The target is a YCII-related domain-containing protein from Alcanivoracaceae.

Target sequence: MKYLCLVYIDEQRLAALPRQALDRLAADSAAYDSALQQRHCVLDARCLRSAQLATTVRPGHPDANVPLITDGPYADTSEQLSGYMLIEAGDLDQAIRIAAQIPAGALGCVEIRPLGP

Starting nanobody, numbered sequentially along the chain: QVQLQESGGGLVQAGGSLKLSCTASGLRDDVEDMGWFRQIARKKREFVASIEISSGTTNYLDSVKGRFIISRDDAKNTLYLQMNSLKPEDTAVYYCAAELELFSGSFGFHILYWGQGTQVTVSS

Folding the sequences together gives this model.
Amino acid sequence: MKYLCLVYIDEQRLAALPRQALDRLAADSAAYDSALQQRHCVLDARCLRSAQLATTVRPGHPDANVPLITDGPYADTSEQLSGYMLIEAGDLDQAIRIAAQIPAGALGCVEIRPLGP
Amino acid sequence: QVQLQESGGGLVQAGGSLKLSCTASGLRDDVEDMGWFRQIARKKREFVASIEISSGTTNYLDSVKGRFIISRDDAKNTLYLQMNSLKPEDTAVYYCAAELELFSGSFGFHILYWGQGTQVTVSS
């Protein structure tokens, strides 16, 4: 069964980390990325640039051609979407175990969404 | 610790020019982009200009194209924004920003650092 893991991070907390903590986070993330690739359970994954660089588009009424376009992310929250990982897992319990070990998850959370059929 | 310090803001009449500077300390070899953002009161920060460090590729907000020029002096570790033909709608606090890539794999992170901001006021 396919699950989408949405990684949310507090970007202010990330930027406030001292250099040694950033280096440790990078090393842990690289190690976990390698371990997951060897398990062949990751179908697709990408990190995103800062949510401050996002553009939000609201298409508008079906009869109108003028969308509303605003700078910044849709959500006005401290934790912002910072990456995703599409996985194949036997069940939700397995998906939770994979997501719980994502190192950056400690700076926010990981939301697990089952894919539709 | 990455630190960004802006300077060069001030009061200028419409049609005038200002040159903003941003000095950086603590940057790593993994800096991808540097740029300028601005914030008009009670609005979210908006992108103004950026420069990709490795390629020198520049990008501009449409409303400032042809009037603003972003540049960088690698020897001085300093980012510039030359602002020409200034308009009252350019009035804002201008922020320097630097984006670093922590790790480029599936769990990579981009860290965006900000300066303290410098006020630019364009009077009619």
């Amino acid at each position: 069964m396919k699950y989408l893991c949405l990684v949310y991070i507090d970007e202010q907390r990330l930027a406030a980390l001292p250099r040694q903590a950033l280096d440790r986070l990078a090393a842990d993330s690289a190690a976990y990325d390698s371990a997951l690739q060897q398990r062949h359970c990751v179908l697709d994954a990408r990190c995103l640039r800062s949510a401050q660089l996002a553009t939000t588009v609201r298409p508008g009424h079906p009869d109108a051609n003028v969308p509303l376009i605003t700078d910044g992310p849709y959500a006005d929250t401290s934790e912002q979407l910072s990456g995703y990982m599409l996985i194949e897992a036997g069940d939700l319990d397995q998906a939770i175990r994979i997501a719980a070990q994502i190192p950056a998850g400690a700076l926010g959370c990981v939301e697990i969404r089952p894919l539709g059929p | 610790q990455v630190q960004l310090q802006e300077s060069g803001g001030g009061l200028v009449q419409a049609g005038g020019s200002l040159k903003l500077s941003c000095t950086a300390s603590g940057l790593r070899d993994d800096v991808e982009d540097m740029g300028w953002f601005r914030q008009i009161a009670r609005k979210k920060r908006e992108f103004v200009a950026s420069i990709e460090i490795s390629s020198g590729t520049t990008n501009y907000l449409d409303s400032v194209k042809g009037r603003f020029i972003i540049s960088r002096d690698d020897a001085k570790n300093t980012l510039y924004l030359q602002m020409n033909s200034l308009k009252p709608e350019d009035t804002a606090v201008y922020y320097c920003a630097a984006e670093l890539e922590l790790f480029s794999g599936s769990f990579g992170f981009h860290i965006l650092y900000w300066g303290q901001g410098t006020q630019v006021t364009v009077s009619s």

Every structure and binding outcome described here is predicted by computation, not measured.

## Variant 1: F107L and Y113H

What happens when F107L and Y113H shrink two aromatic side chains in CDR3? The modelled interaction is about as strong as before. Phe107 lies against the target's Tyr32, Asp33, Leu36, Met85 and Ile102, of which leucine reaches only Tyr32 and Asp33. His113 loses the tyrosine's contact with target Ala15. Some packing is evidently dispensable, though the two effects could offset each other. The starting design remains the parent sequence.

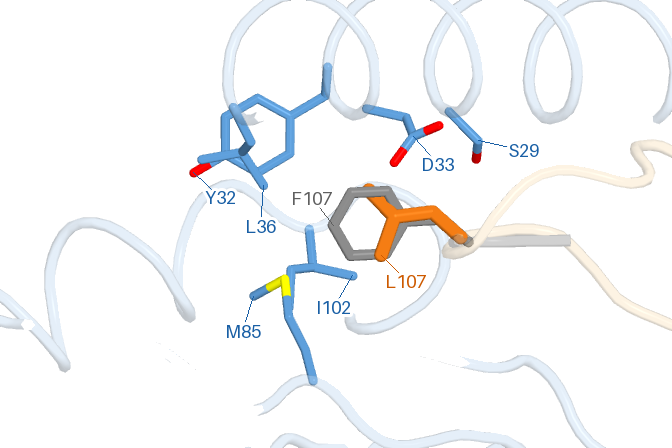
F107L near target Tyr32, Asp33 and Leu36, with the old side chain in gray, the new one in orange and target residues in blue. Here and below, any dashes link polar atoms that lie close in one sampled model; the text follows the consensus of the predictions, so the two can differ.

## Variant 2: R28W

Does R28W, in CDR1, alter the predicted binding? Hardly at all, so the parent sequence stays. Arg28 forms a salt bridge with target Asp23 but also lies against the like-charged Arg19, whereas tryptophan finds no lasting contact. Losing an attraction and a repulsion together may leave little net change.

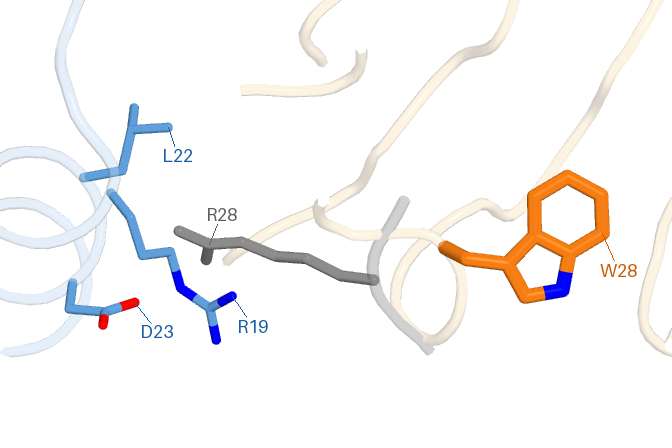
R28W beside target Arg19, Leu22 and Asp23.

## Variant 3: F109A and H110F

How does the binder fare when F109A and H110F move a phenyl ring one place along CDR3? It scores level with the parent sequence and is set aside. Alanine gives up the packing of Phe109 against target Ile9, Leu25 and Ala104. Phe110 keeps the histidine's contact with target Arg49 and adds the strand residues Cys47 and Leu48, perhaps making up the loss.

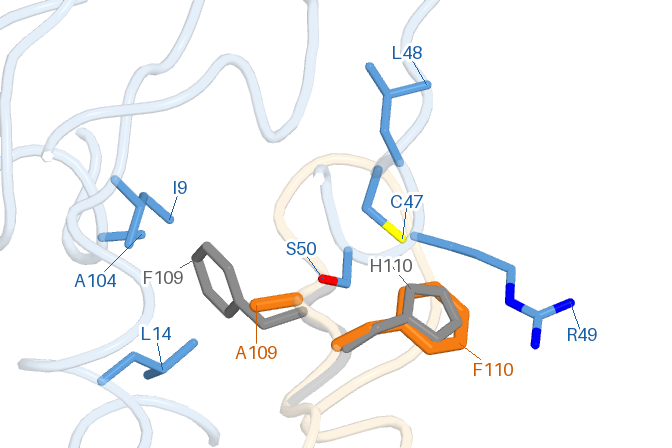
H110F and F109A with target Ile9, Leu14, Cys47, Leu48 and Arg49.

## Variant 4: F103W

What does a larger ring do in CDR3, with F103W? The modelled interaction is essentially unchanged, and the mutation is not kept. Both rings rest on Ser29 and Ala30 of a target helix, with tryptophan trading Asp33 for Ala26. The small side chains there probably leave room for either ring.

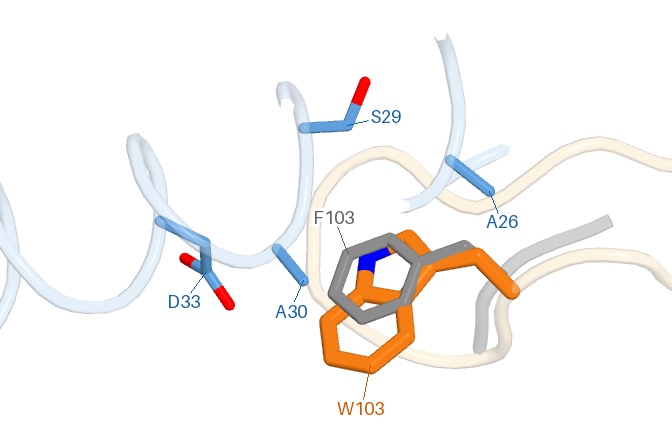
F103W against target Ala26, Ser29, Ala30 and Asp33.

## Variant 5: F109N

How does F109N, which puts a polar amide in a hydrophobic spot, compare? It scores about the same as the parent sequence, which stands. Asparagine leaves the target's Ile9, Leu25 and Ala104 and settles against its Leu14. With no second mutation to compensate, this suggests that the ring at 109 contributes less than its contacts imply.

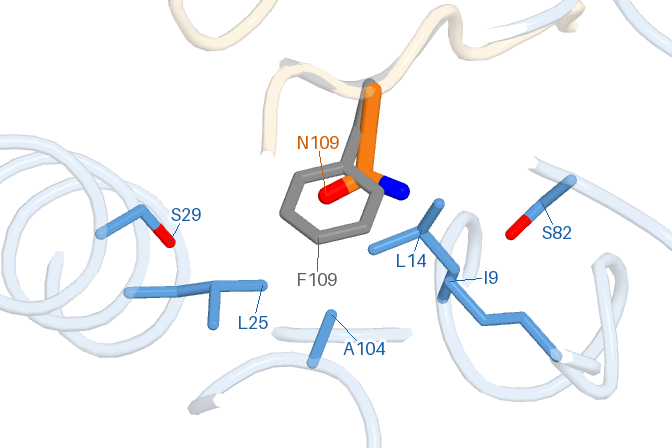
F109N among target Ile9, Leu14, Leu25 and Ala104.

## Variant 6: L102I and F107I

What follows from placing two isoleucines in CDR3, with L102I and F107I? The modelled strength holds steady, and neither is adopted. Position 102 retains target Leu22 but lets go of Leu25 and Ala26. Position 107 keeps target Tyr32 and Asp33 and adds Ser29, while losing Leu36, Met85 and Ile102. The retained hydrophobic contacts may be the ones that matter most.

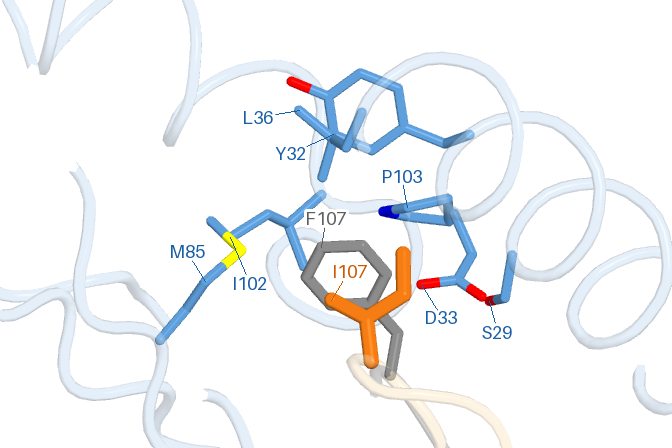
F107I near target Ser29, Tyr32, Asp33 and Leu36.

## Variant 7: R28T and S106N

Do R28T in CDR1 and S106N in CDR3 shift the prediction? The variant scores on a par with the parent sequence and is dropped. Thr28 loses the salt bridge to target Asp23, along with the closeness to Arg19. Asn106 keeps the serine's hydrogen bond to target Asp33, adds another through the backbone and packs against Asp33 and Ala45. These additions bring no evident net benefit, possibly because polar groups must shed water to pair up.

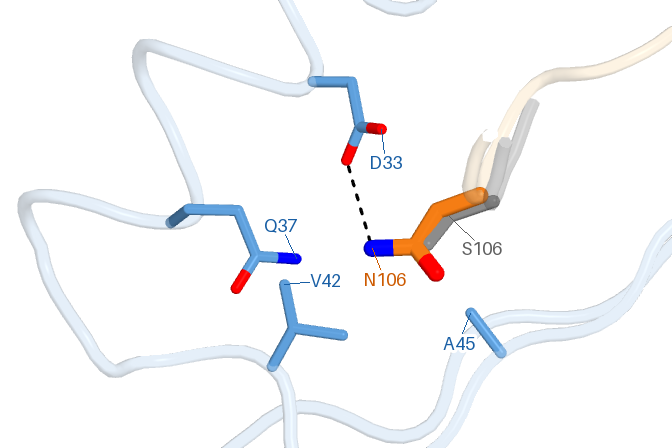
S106N with target Asp33, Gln37 and Ala45.

## Variant 8: F107E and F109W

What is the effect of combining F107E with F109W? The modelled interaction gets weaker, so both are discarded. Glutamate abandons the largely hydrophobic patch around target Tyr32, Leu36 and Met85 and only grazes Ala45 and Cys47. Trp109 preserves the old ring's contacts and adds target Ala26, while the binder's Glu99 loses its hydrogen bond to the backbone of target Ser50. A charge at 107, close to the target's acidic Asp33, is the likelier cause, but it is not tested alone.

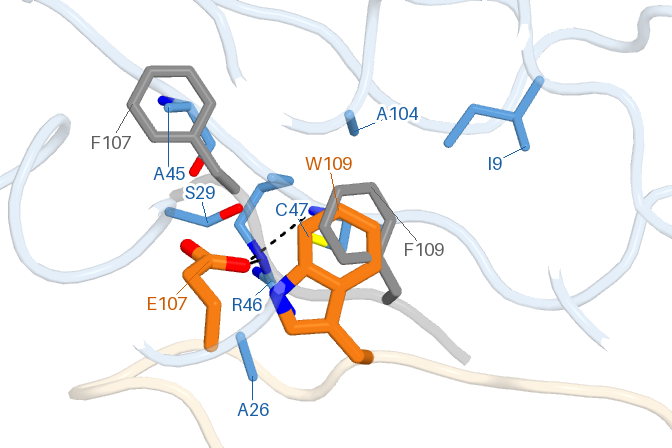
F109W and F107E with target Ile9, Ala26, Ala45, Cys47 and Ala104.

## Variant 9: S106T and F109V

Where do S106T and F109V, both introducing branched side chains, leave the design? Its modelled interaction stays much the same, and the parent sequence is retained. Threonine extends the serine's hydrogen bonding from target Asp33 to Gln37 and packs on Ala45. Valine, like asparagine before it, swaps the ring's partners for target Leu14. Both positions appear tolerant of these smaller side chains.

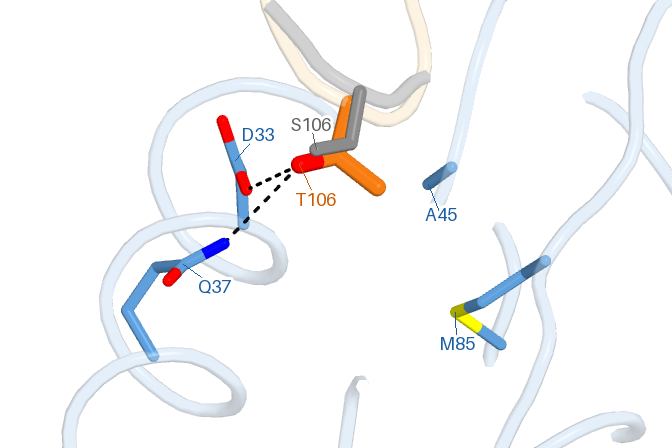
S106T beside target Asp33, Gln37 and Ala45.

## Variant 10: G108K and Y113F

How does CDR3 respond to G108K and Y113F? The variant scores below the parent sequence and is not carried forward. Lysine only brushes target Cys47, as glycine does, and Phe113 keeps the contact with target Ala15. The clearer change is next door, where the binder's Phe107 loses target Tyr32 and Ile102. Glycine may permit a backbone shape that seats its neighbour, although the missing hydroxyl at 113 cannot be ruled out.

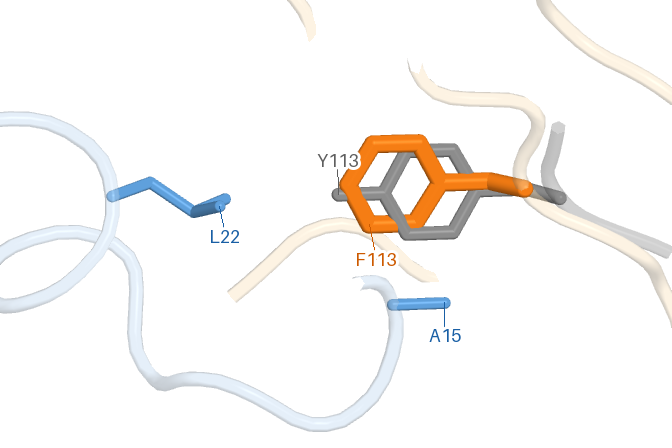
Y113F next to target Ala15 and Leu22.

## Variant 11: I111V

What comes of trimming one carbon from CDR3 with I111V? The modelled interaction gets stronger, and this variant becomes the parent sequence. Valine touches the same helical residues of the target as isoleucine: Leu14, Ala15 and Leu22. Elsewhere, the binder's Phe103 gains target Ala26. The smaller side chain may let the loop settle more comfortably, but the contacts say little about why.

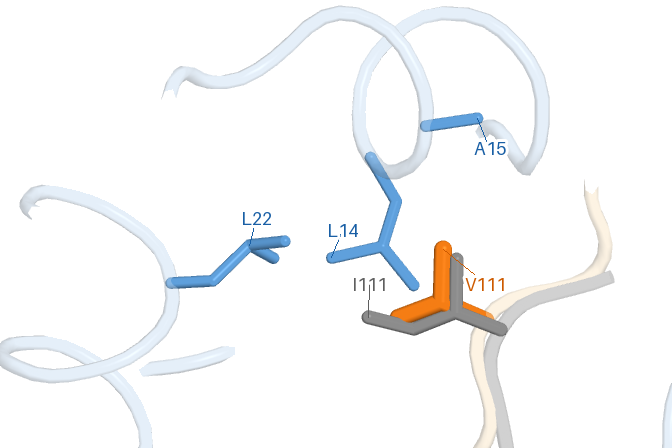
I111V against target Leu14, Ala15 and Leu22.

## Variant 12: F103M and L112H

What do F103M and L112H do on this background? They weaken the modelled interaction, and the parent sequence stays. Methionine keeps target Ser29 and Ala30 but loses Ala26 and Asp33, while histidine keeps target Ser50 but loses Gln52. The binder's Asp30 also gives up a salt bridge to target Arg19. Losing a flat ring at 103 or an apolar side chain at 112 could each be responsible.

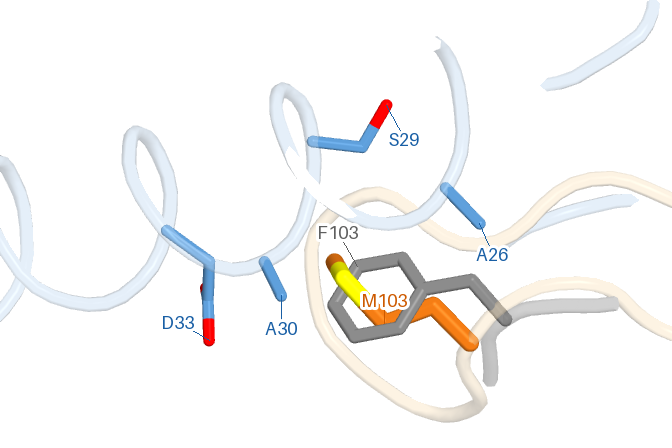
F103M over target Ala26, Ser29, Ala30 and Asp33.

## Variant 13: F107L

How does F107L fare by itself, with the binder's Val111 in place? It scores above the parent sequence and takes over that role. Leucine holds target Tyr32, Asp33 and Ile102 but no longer reaches Leu36 or Met85, and the binder's Ser106 loses hydrogen bonds to target Asp33 and Gln37. These losses do not explain the gain, though leucine may simply fit more easily. The neutral result in variant 1 could reflect either the accompanying Y113H or the different residue at 111.

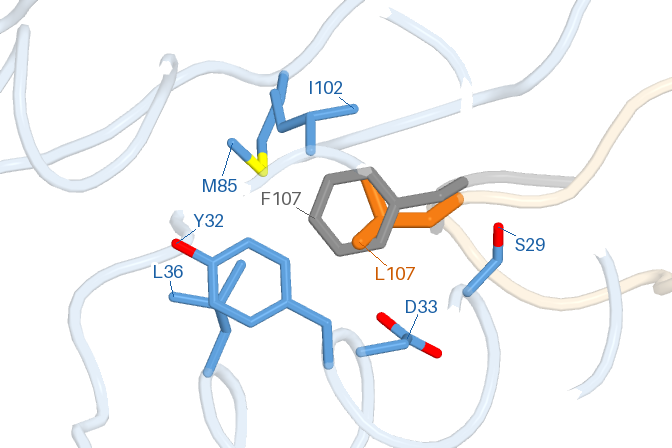
F107L with target Tyr32, Asp33, Leu36, Met85 and Ile102.

## Variant 14: D33L and L102I

What results from D33L in the binder's CDR1 together with L102I in CDR3? A stronger modelled interaction, so both pass into the parent sequence. Leu33 gives up the aspartate's salt bridge with target Arg49 and scarcely touches it, but the binder's Glu32 and Glu52 now pair with that arginine. Position 102 packs on target Leu22 before and after. The rearranged charges may suit Arg49 better, although neither mutation can be credited alone.

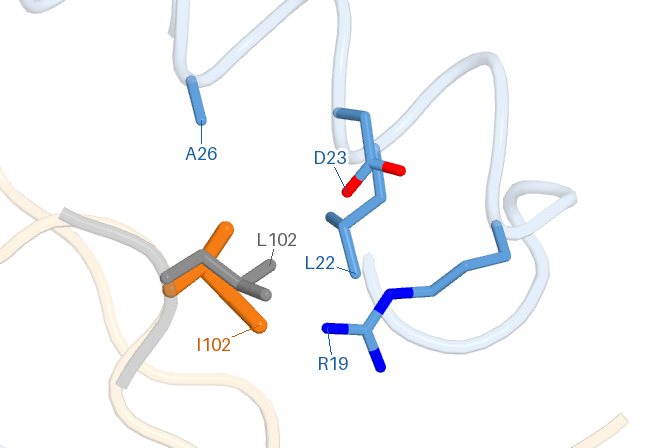
L102I near target Arg19, Leu22, Asp23 and Ala26.

## Variant 15: I102R and L107A

What happens when I102R and L107A replace two branched hydrophobic residues in CDR3? The variant scores below the parent sequence, which is kept. Arginine exchanges packing on target Leu22 for a salt bridge with Asp23. Alanine loses target Tyr32, Asp33 and Ile102, and instead touches Ser29 and makes a backbone hydrogen bond to it. The new polar contacts apparently cannot repay the lost hydrophobic packing, though each site's share is unknown.

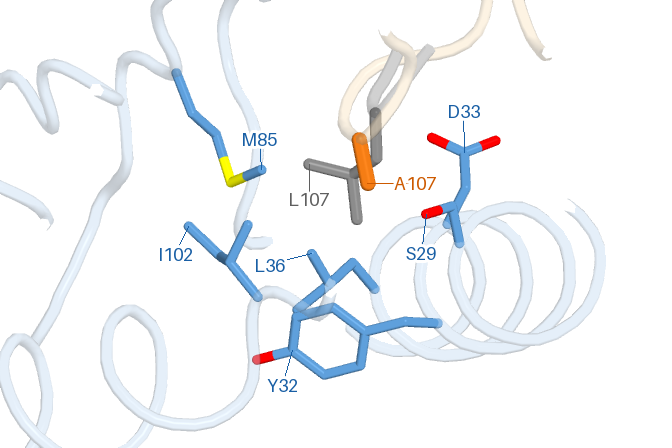
L107A among target Ser29, Tyr32, Asp33 and Ile102.

## Variant 16: H110Y and L112M

How do H110Y and L112M, near the end of CDR3, affect the design? The modelled interaction strengthens, and both are kept. Tyrosine covers target Cys47, Leu48 and Arg49, as histidine does in this parent sequence, but with a larger ring. The longer, flexible methionine retains target Ser50 and Gln52 and also reaches Leu53. Fuller packing from either or both may explain the gain, which comes even though the binder's Glu32 loses its salt bridge to target Arg49.

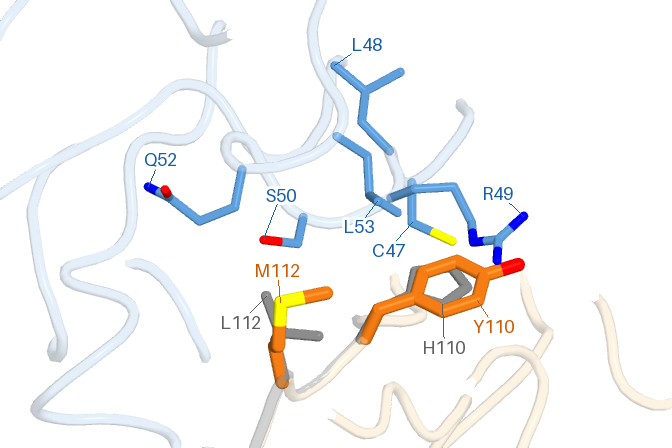
H110Y and L112M along target Cys47, Leu48, Arg49, Ser50, Gln52 and Leu53.

## The final design

Variant 16 is the best overall, carrying D33L, L102I, F107L, H110Y, I111V and L112M. It scores far above the starting design, and its interface is predicted with confidence.

Final sequence: QVQLQESGGGLVQAGGSLKLSCTASGLRDDVELMGWFRQIARKKREFVASIEISSGTTNYLDSVKGRFIISRDDAKNTLYLQMNSLKPEDTAVYYCAAELEIFSGSLGFYVMYWGQGTQVTVSS

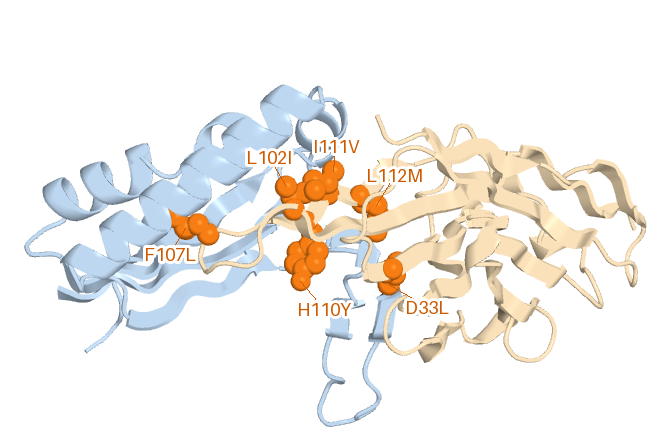
The final complex, with the target in pale blue, the binder in pale orange and side chains that differ from the start as orange spheres.

The predictions favor a largely hydrophobic CDR3 spread over the target's helices and the adjoining strand. On the helical side, valine at binder position 111 suits target Leu14, Ala15 and Leu22, and leucine at 107 suits target Tyr32 and Asp33. These are the only gains traced to single mutations. Leucine or isoleucine at 102 covers target Leu22, and an aromatic ring at 103 lies over target Ser29 and Ala30.

Along the target's stretch from Cys47 to Leu53, the favored pairing is tyrosine at 110 with methionine at 112. Target Arg49 is met by acidic partners, the binder's Glu52 and Glu99, which leaves binder position 33 free to be a leucine against target Leu53. Binder positions 28, 106 and 109 look more forgiving, and extra hydrogen bonds at 106 bring no evident gain.

The predictions argue against charged residues at binder positions 102 and 107, cutting 107 down to alanine, replacing Gly108 with lysine, and pairing methionine at 103 with histidine at 112. Each warning comes from a double mutation, so the individual blame is uncertain. Overall, the models favor well-fitting apolar side chains over sheer bulk or added polar contacts.